# Fitting a minibinder to the helical face of a topoisomerase subunit

The chemical problem at this site is that nonpolar side chains lie among charged and polar ones. A binder has to cover leucine, isoleucine and aromatic rings without stranding the neighbouring arginines and carboxylates away from water. The surface belongs to a Rhodococcus DNA gyrase/topoisomerase IV subunit A, possibly a single domain of it, and the binder is a helical protein of 92 residues. Every structure and outcome here is computed, with effects judged by comparing predicted interfaces, and none is measured.

Target sequence: MTSDQEQRLAILEAVQWAVDHPLDLVRIATDSDTESDAVSAIMRQSGLTEWQSEFCLSMPFRRLMRKNREQLAAELREVRKSMGQD

Starting binder: SLEDKFNLNEEEFKEVDKEIEELVKEVIKEEGDFTKEEFEELVPFVFKWGKISAYPTLLQKGITGLEGVIDYLNTKEFRELLKWLVNLYYPQ

A model of the two together, with the target as the first chain:
């Protein structure tokens, strides 16, 4: 297991939460006065770390498109398999 | 606090940032024919998340000092991570 695989997994987990909860992500963003408040709200709802939650806010909105969901799911399965987490 | 963790002074930390930025720009240009607007959008994203991803890896590997950090940034491993971030942002 390499450090790069761990970082990729962490990023993909953040992306997966965002793709699976797009309306929650948008609601958090529009309801929050500051980025810090939004990050905290994401952390509470997702269980993600602080930087993973910040990543959700950094991700381009087009990444949430349905056509990208199967590719994401496949990539996440491959990373988890390589780390022995499947 | 990153300066303390890697035994880098302020000037050396700025040099690391410059190296990351140059690598990011190089990788983006290699990954596709992006418009000016796409390139300008990609650079800050890939820089930020590439940098954030590099520091835990440097800590895990026990790498400190300017030369050691720069050597890691120039590995195939880090370059592949940057390429991966480009494609995460703009799937090809």
């Amino acid at each position: 297991m390499t450090s790069d695989q761990e970082q990729r997994l962490a990023i993909l987990e953040a992306v997966q939460w965002a793709v699976d909860h797009p309306l929650d992500l948008v609601r958090i963003a529009t309801d929050s006065d500051t980025e810090s408040d939004a990050v905290s709200a994401i952390m509470r709802q997702s269980g993600l770390t602080e930087w993973q939650s910040e990543f959700c806010l950094s991700m381009p909105f087009r990444r949430l498109m349905r056509k990208n969901r199967e590719q994401l799911a496949a990539e996440l399965r491959e990373v988890r398999k390589s780390m022995g987490q499947d | 606090s990153l300066e303390d963790k890697f035994n880098l002074n302020e000037e050396e930390f700025k040099e690391v940032d410059k190296e990351i930025e140059e690598l990011v720009k190089e990788v983006i240009k290699e990954e596709g024919d992006f418009t000016k607007e796409e390139f300008e959008e990609l650079v800050p994203f890939v820089f930020k998340w590439g940098k954030i991803s590099a520091y835990p890896t440097l800590l895990q590997k026990g790498i400190t000092g300017l030369e050691g950090v720069i050597d890691y940034l120039n590995t195939k491993e880090f370059r592949e991570l940057l390429k991966w971030l480009v494609n995460l942002y703009y799937p090809q």

In the starting model, the binder's helix 3 runs from the target's Ser3 and Gln7 across to its Trp51, Glu54, Phe55 and Ser58. The binder's helix 5 lies against the target's Arg8, Ile11, Leu12 and Val15. Each variant is made from the current lead, meaning the best design so far, and compared with it.

## Thr57→Gln

The binder's Thr57, in helix 3, hydrogen-bonds to the target's Ser3. Predicted binding is preserved under Thr57→Gln, and the starting design remains the lead. Glutamine lies against the target's Ser3 and Asp4, while the binder's Ser53 gains a hydrogen bond to the target's Gln7. These contacts may simply offset the lost bond.

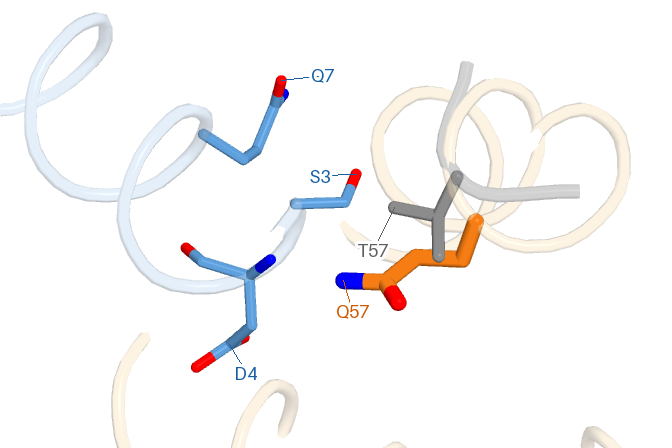
Thr57→Gln beside the target's Ser3, Asp4 and Gln7, with the old side chain in gray, the new one in orange and target residues in blue. The close-ups each come from a single predicted structure, whose polar contacts are dashed; the text goes by what most predictions agree on, which may be fewer bonds.

## Trp49→Gln and Tyr90→Asp

Trp49, in the binder's helix 3, covers the target's Trp51, Glu54, Phe55 and Ser58, and the loop residue Tyr90 hydrogen-bonds to the target's Arg62. Modelled binding strength seems level with the current lead, which stays.

The pose shifts, however. Gln49 hydrogen-bonds to the backbone of the target's Phe55, Asp90 only grazes the target's Arg63, and the binder's Lys48 loses its salt bridge to the target's Glu54. The rearrangement may compensate for the missing rings.

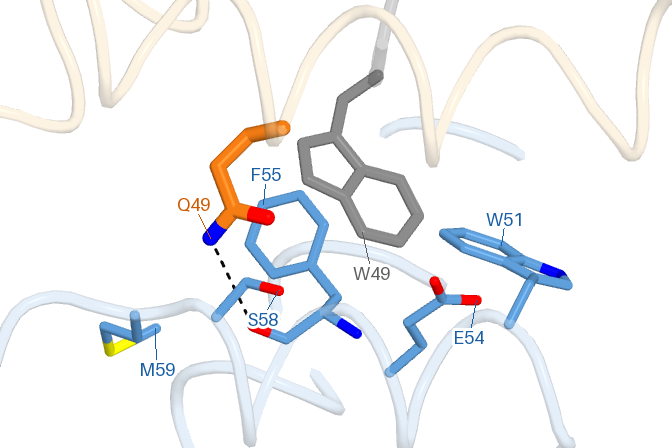
Trp49→Gln with the target's Trp51, Glu54, Phe55, Ser58 and Met59.

## Lys48→His and Pro56→Phe

In the binder's helix 3, Lys48 pairs with the target's Glu54 and Pro56 rests on the target's Gln7. Together the substitutions yield a looser predicted binder and are dropped. The model finds no reliable pose. Histidine is shorter than lysine and mostly neutral, and phenylalanine is much bulkier than proline, so either could be responsible.

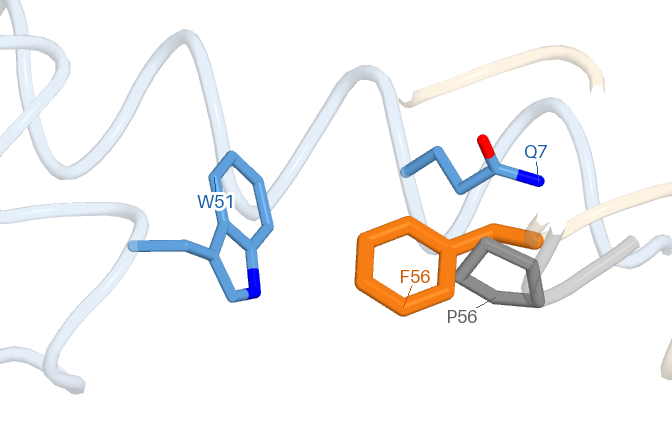
Pro56→Phe near the target's Gln7 and Trp51.

## Glu80→Asp

Glu80, in the binder's helix 5, just brushes the target's Arg8. Our model suggests that shortening it does not affect recognition, so the lead is unchanged. A backbone hydrogen bond now links Asp80 with that arginine, but the charge is the same and the position seems peripheral.

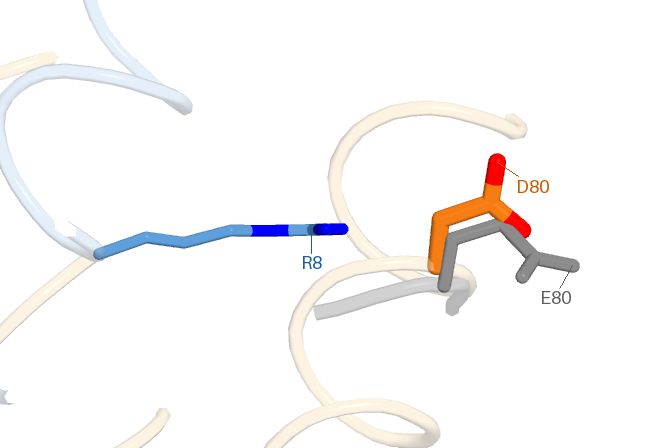
Glu80→Asp beside the target's Arg8.

## Gln60→Pro

The binder's Gln60, in helix 3, makes glancing contact with the target's Ser3. With proline here, affinity will probably decrease, and the variant is set aside. Its placement on the target is uncertain. Proline lacks an amide hydrogen and constrains the backbone, so a disturbed helix is a likelier cause than the loss of so light a contact.

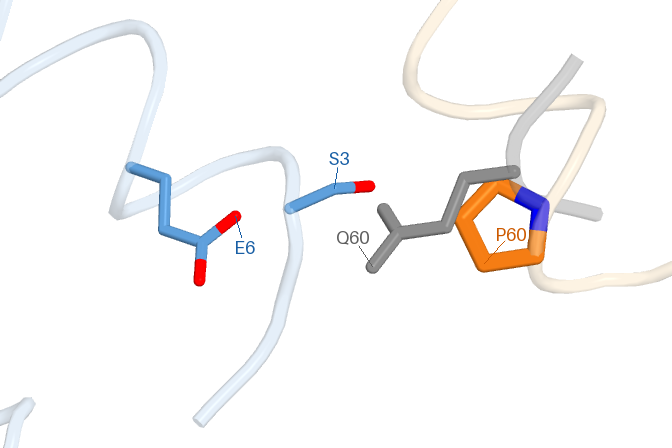
Gln60→Pro near the target's Ser3 and Glu6.

## Trp49→Phe

Here the binder's Trp49, spanning the target's Trp51, Glu54, Phe55 and Ser58, changes alone. The variant is likely on par with the current lead and is not kept. Phenylalanine holds those contacts except Trp51, which the binder's Ile52 picks up, while the binder's Leu88 leaves the target's Phe55. The full indole appears dispensable.

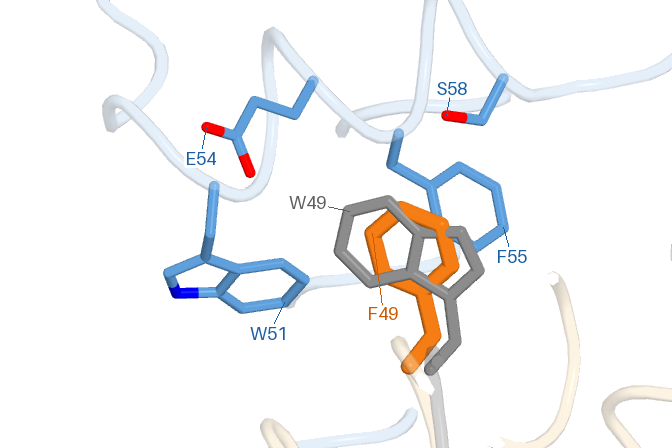
Trp49→Phe against the target's Trp51, Glu54, Phe55 and Ser58.

## Trp84→Leu

Trp84, in the binder's helix 5, sits against the target's Arg8, Ile11 and Leu12 and hydrogen-bonds to the target's Glu75. Predicted binding improves under Trp84→Leu, and this variant becomes the lead.

Leucine retains the target's Arg8 and Leu12, and the gains come elsewhere. The binder's Tyr72 hydrogen-bonds to the target's Asp4, and its Leu81 and Leu85 meet the target's Arg8 and Phe55, respectively. The smaller side chain probably lets the helices settle closer, outweighing both the lost hydrogen bond and a lost salt bridge from the binder's Glu41 to the target's Arg62.

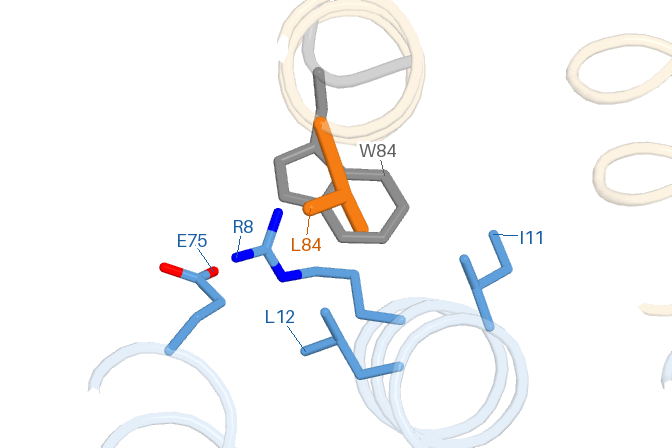
Trp84→Leu among the target's Arg8, Ile11, Leu12 and Glu75.

## Leu81→Asn

The binder's Leu81, also in helix 5, now lies on the target's Arg8 and Ile11. Computed binding strength with asparagine seems lower than for the current lead, so leucine stays. No dependable pose emerges. This lead may rely on nonpolar contact here, which a short amide would supply poorly.

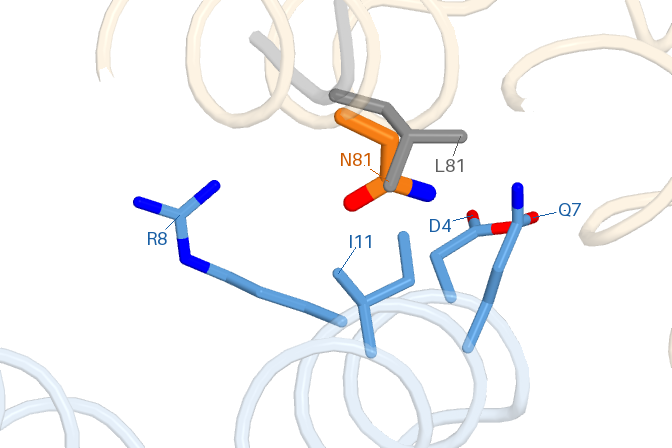
Leu81→Asn near the target's Asp4, Gln7, Arg8 and Ile11.

## Glu41→Lys and Phe45→Leu

In the binder's helix 3, Glu41 now only skims the target's Arg62, while Phe45 packs against the target's Phe55 and Ser58. The pair yields a much looser predicted binder and is discarded. The model cannot place it with confidence. Lysine could repel the arginine and leucine removes an aromatic contact, but their contributions cannot be separated.

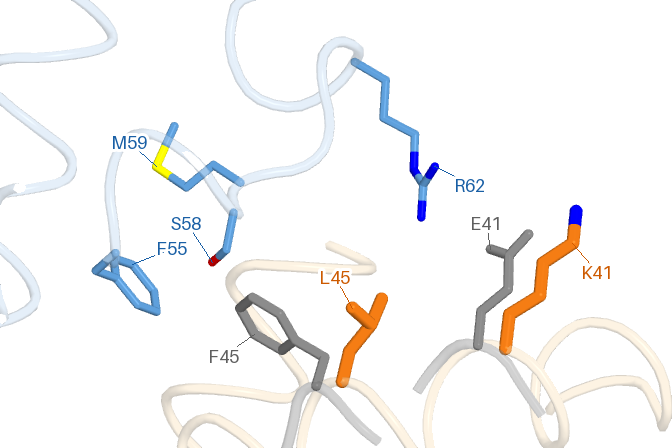
Glu41→Lys and Phe45→Leu with the target's Phe55, Ser58, Met59 and Arg62.

## Ser53→Val and Thr57→Ile

The binder's Ser53 lightly touches the target's Gln7 and Ile11, and Thr57, one helical turn along, rests on the target's Ser3. Our model suggests that these substitutions hinder recognition, and neither is kept. The pose is unresolved. Both remove a hydroxyl and add bulk, so crowding or lost hydrogen-bonding capacity is plausible.

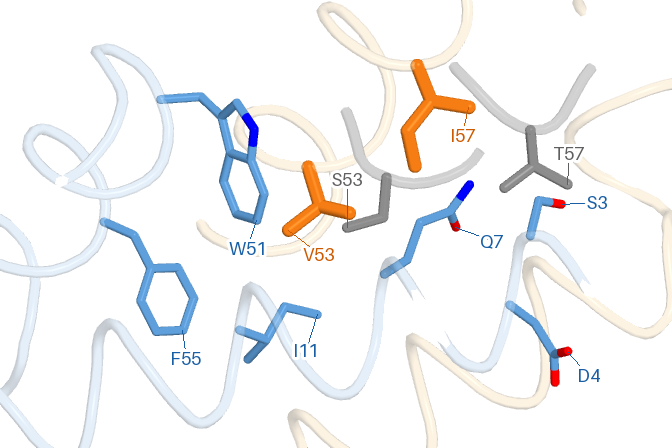
Ser53→Val and Thr57→Ile with target residues including Ser3, Asp4, Gln7 and Ile11.

## Tyr72→Arg

Tyr72, in the binder's helix 4, hydrogen-bonds to the target's Asp4. With arginine in its place, affinity will probably fall sharply, so tyrosine stays. Although arginine could in principle pair with aspartate, no convincing complex is predicted. The ring may position the hydroxyl, or support the binder's fold, in a way that a flexible cation cannot.

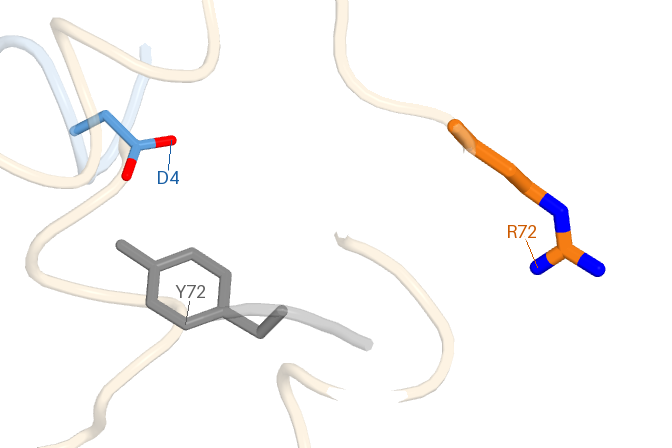
Tyr72→Arg near the target's Asp4, with the variant laid onto the earlier design's pose.

## Thr57→Val

The binder's Thr57, resting on the target's Ser3, now changes alone, exchanging its hydroxyl for a methyl. The variant is likely a far better binder and becomes the lead.

Valine fits against the target's Ser3, Asp4 and Gln7, and the binder's Ser53 hydrogen-bonds to that Gln7. The same bond appeared with Gln57 without benefit, albeit in the starting design, so it is probably not the whole explanation. A compact nonpolar group may fill this spot without the cost of stripping water from a hydroxyl.

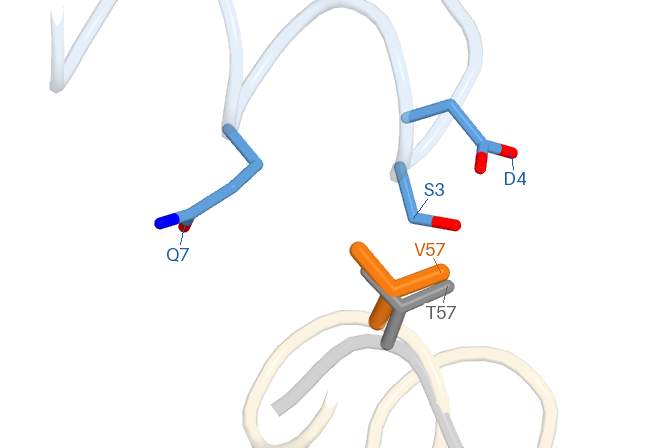
Thr57→Val against the target's Ser3, Asp4 and Gln7.

## Pro56→Asn and Gln60→Lys

In the current lead's helix 3, Pro56 is only just in reach of the target's Gln7, and Gln60 lies on the target's Ser3. Predicted binding improves under the pair, and both are carried forward.

Asn56 hydrogen-bonds to the target's Gln7. Lys60 keeps the Ser3 contact and adds a salt bridge to the target's Glu6. Both suit this polar end of the site, and removing proline may also relax the helix, but neither substitution can be credited alone.

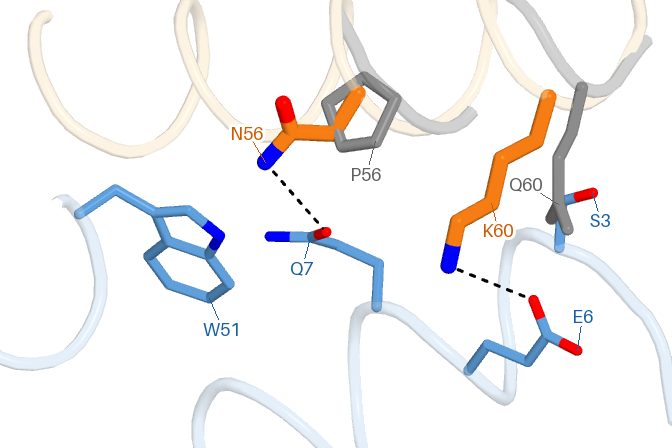
Pro56→Asn and Gln60→Lys with the target's Ser3, Glu6, Gln7 and Trp51.

## Leu84→Lys and Gln92→Glu

The binder's Leu84 nestles among the target's Arg8, Ile11 and Leu12, while its terminal Gln92 grazes the target's Gln71. Modelled binding strength for this variant seems lower, and the lead stands.

Lys84 forms a salt bridge to the target's Glu75, but leaves Ile11 and Leu12 and brings positive charge close to Arg8. The binder's Leu81, Leu88 and Pro91 also lose contacts, and Glu92 finds no stable partner. Repulsion and poorer packing probably outweigh the ion pair, though Glu92 may contribute.

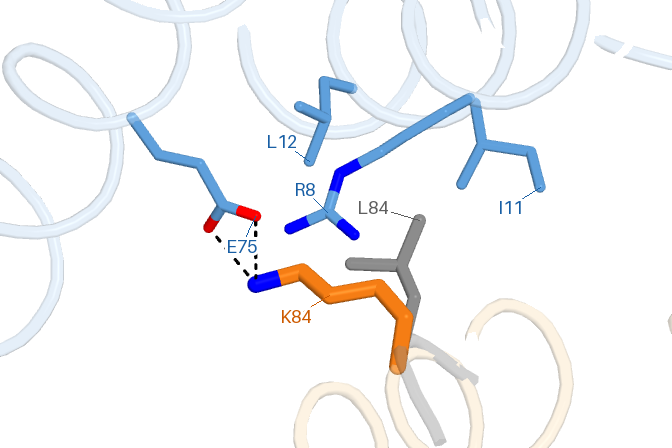
Leu84→Lys among the target's Arg8, Ile11, Leu12 and Glu75.

## Leu81→Asn in the current lead

The binder's Leu81 now contacts the target's Gln7 and Arg8. This time asparagine yields a predicted binder equivalent to the lead, which keeps leucine. Asn81 hydrogen-bonds to the target's Arg8. The contrast with the earlier result may arise because leucine no longer covers the target's Ile11, or because the revised helix 3 holds the pose more securely.

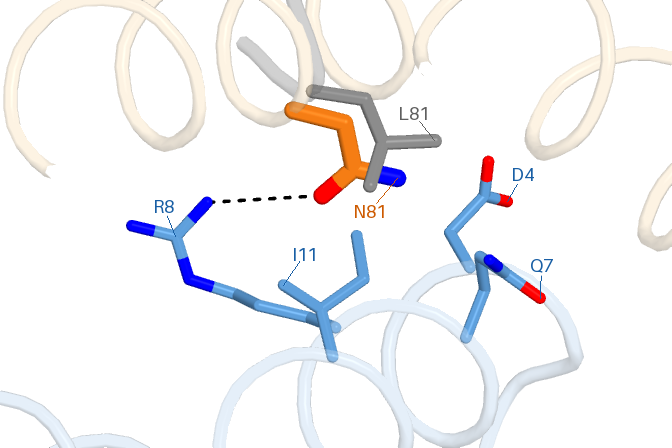
Leu81→Asn with the target's Asp4, Gln7, Arg8 and Ile11.

## Ser53→Ala and Val57→Leu

The binder's Ser53 hydrogen-bonds to the target's Gln7, and Val57 fits against the target's Ser3, Asp4 and Gln7. Our model suggests that the pair weakens recognition, so it is not adopted.

Leucine touches the same residues as valine, but alanine cannot make serine's hydrogen bond, and the binder's Asn56 loses its own bond to Gln7. A new bond from the binder's Lys61 to the target's Ser3 apparently does not compensate. The missing hydroxyl, the extra bulk or both could be at fault.

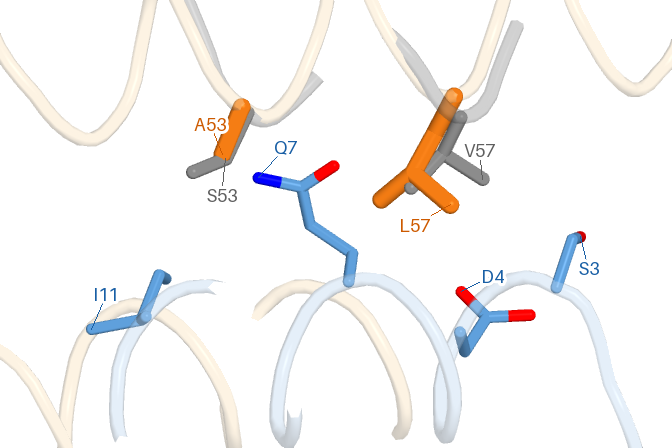
Ser53→Ala and Val57→Leu beside the target's Ser3, Asp4, Gln7 and Ile11.

## Lys61→Ile

Lys61, in the binder's helix 3, touches the target's Ser3 and forms a salt bridge with the target's Asp4. With isoleucine, affinity will probably stay put, and lysine is retained. Ile61 scarcely reaches Ser3, so the ion pair seems to add little, perhaps because water competes for it.

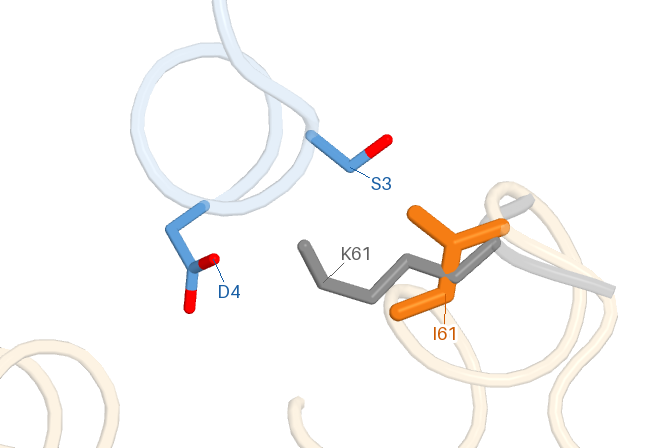
Lys61→Ile near the target's Ser3 and Asp4.

## Ile52→Leu

Ile52, in the binder's helix 3, makes marginal contact with the target's Trp51. The leucine variant is likely on par with the current lead and does not replace it. Leu52 packs against Trp51, and the binder's Trp49 gains a hydrogen bond to the target's Ser58. Meanwhile the binder's Leu81 moves from the target's Arg8 to Ile11, which Leu84 vacates. The changes seem to balance.

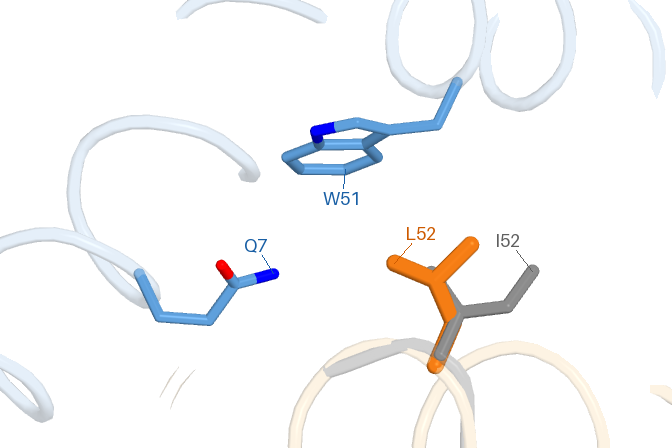
Ile52→Leu beside the target's Gln7 and Trp51.

## What this target wants

The best design carries Pro56→Asn, Thr57→Val, Gln60→Lys and Trp84→Leu. It is predicted to bind far better than the start, with a confidently modelled interface.

Final binder: SLEDKFNLNEEEFKEVDKEIEELVKEVIKEEGDFTKEEFEELVPFVFKWGKISAYNVLLKKGITGLEGVIDYLNTKEFRELLKLLVNLYYPQ

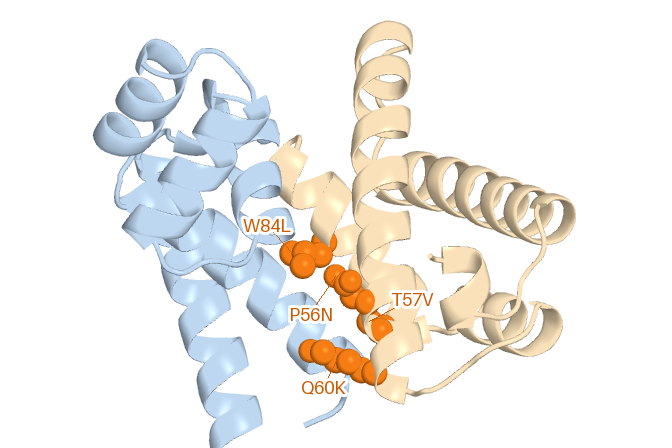
The final complex, with the target in pale blue, the binder in pale orange and side chains that differ from the start as orange spheres.

Around the target's Ser3, Asp4, Glu6 and Gln7, the predictions favor a compact nonpolar valine at binder position 57, surrounded by polar partners. The binder's Ser53 and Asn56 hydrogen-bond to Gln7, its Lys60 pairs with Glu6, and its Tyr72 hydrogen-bonds to Asp4.

Across the target's Arg8, Ile11, Leu12, Val15 and Phe55, they favor aliphatic packing from helix 5, with leucine preferred to tryptophan at binder position 84 and flanked by Leu81, Leu85 and Leu88. The binder's Phe45 and Trp49 cover the target's Phe55 and Ser58, and its Lys48 pairs with the target's Glu54. Binder positions 49, 52, 61 and 80 tolerate the substitutions tried, while tolerance at 81 depends on the rest of the design.

The predictions argue against proline at binder position 60 and arginine at 72. On the less certain evidence of paired substitutions, they also discourage positive charge near the target's Arg8 or Arg62, loss of the ring at binder position 45 or the hydroxyl at 53, and extra bulk at 57. A new hydrogen bond or salt bridge is not enough by itself, and seems most useful when the surrounding packing survives.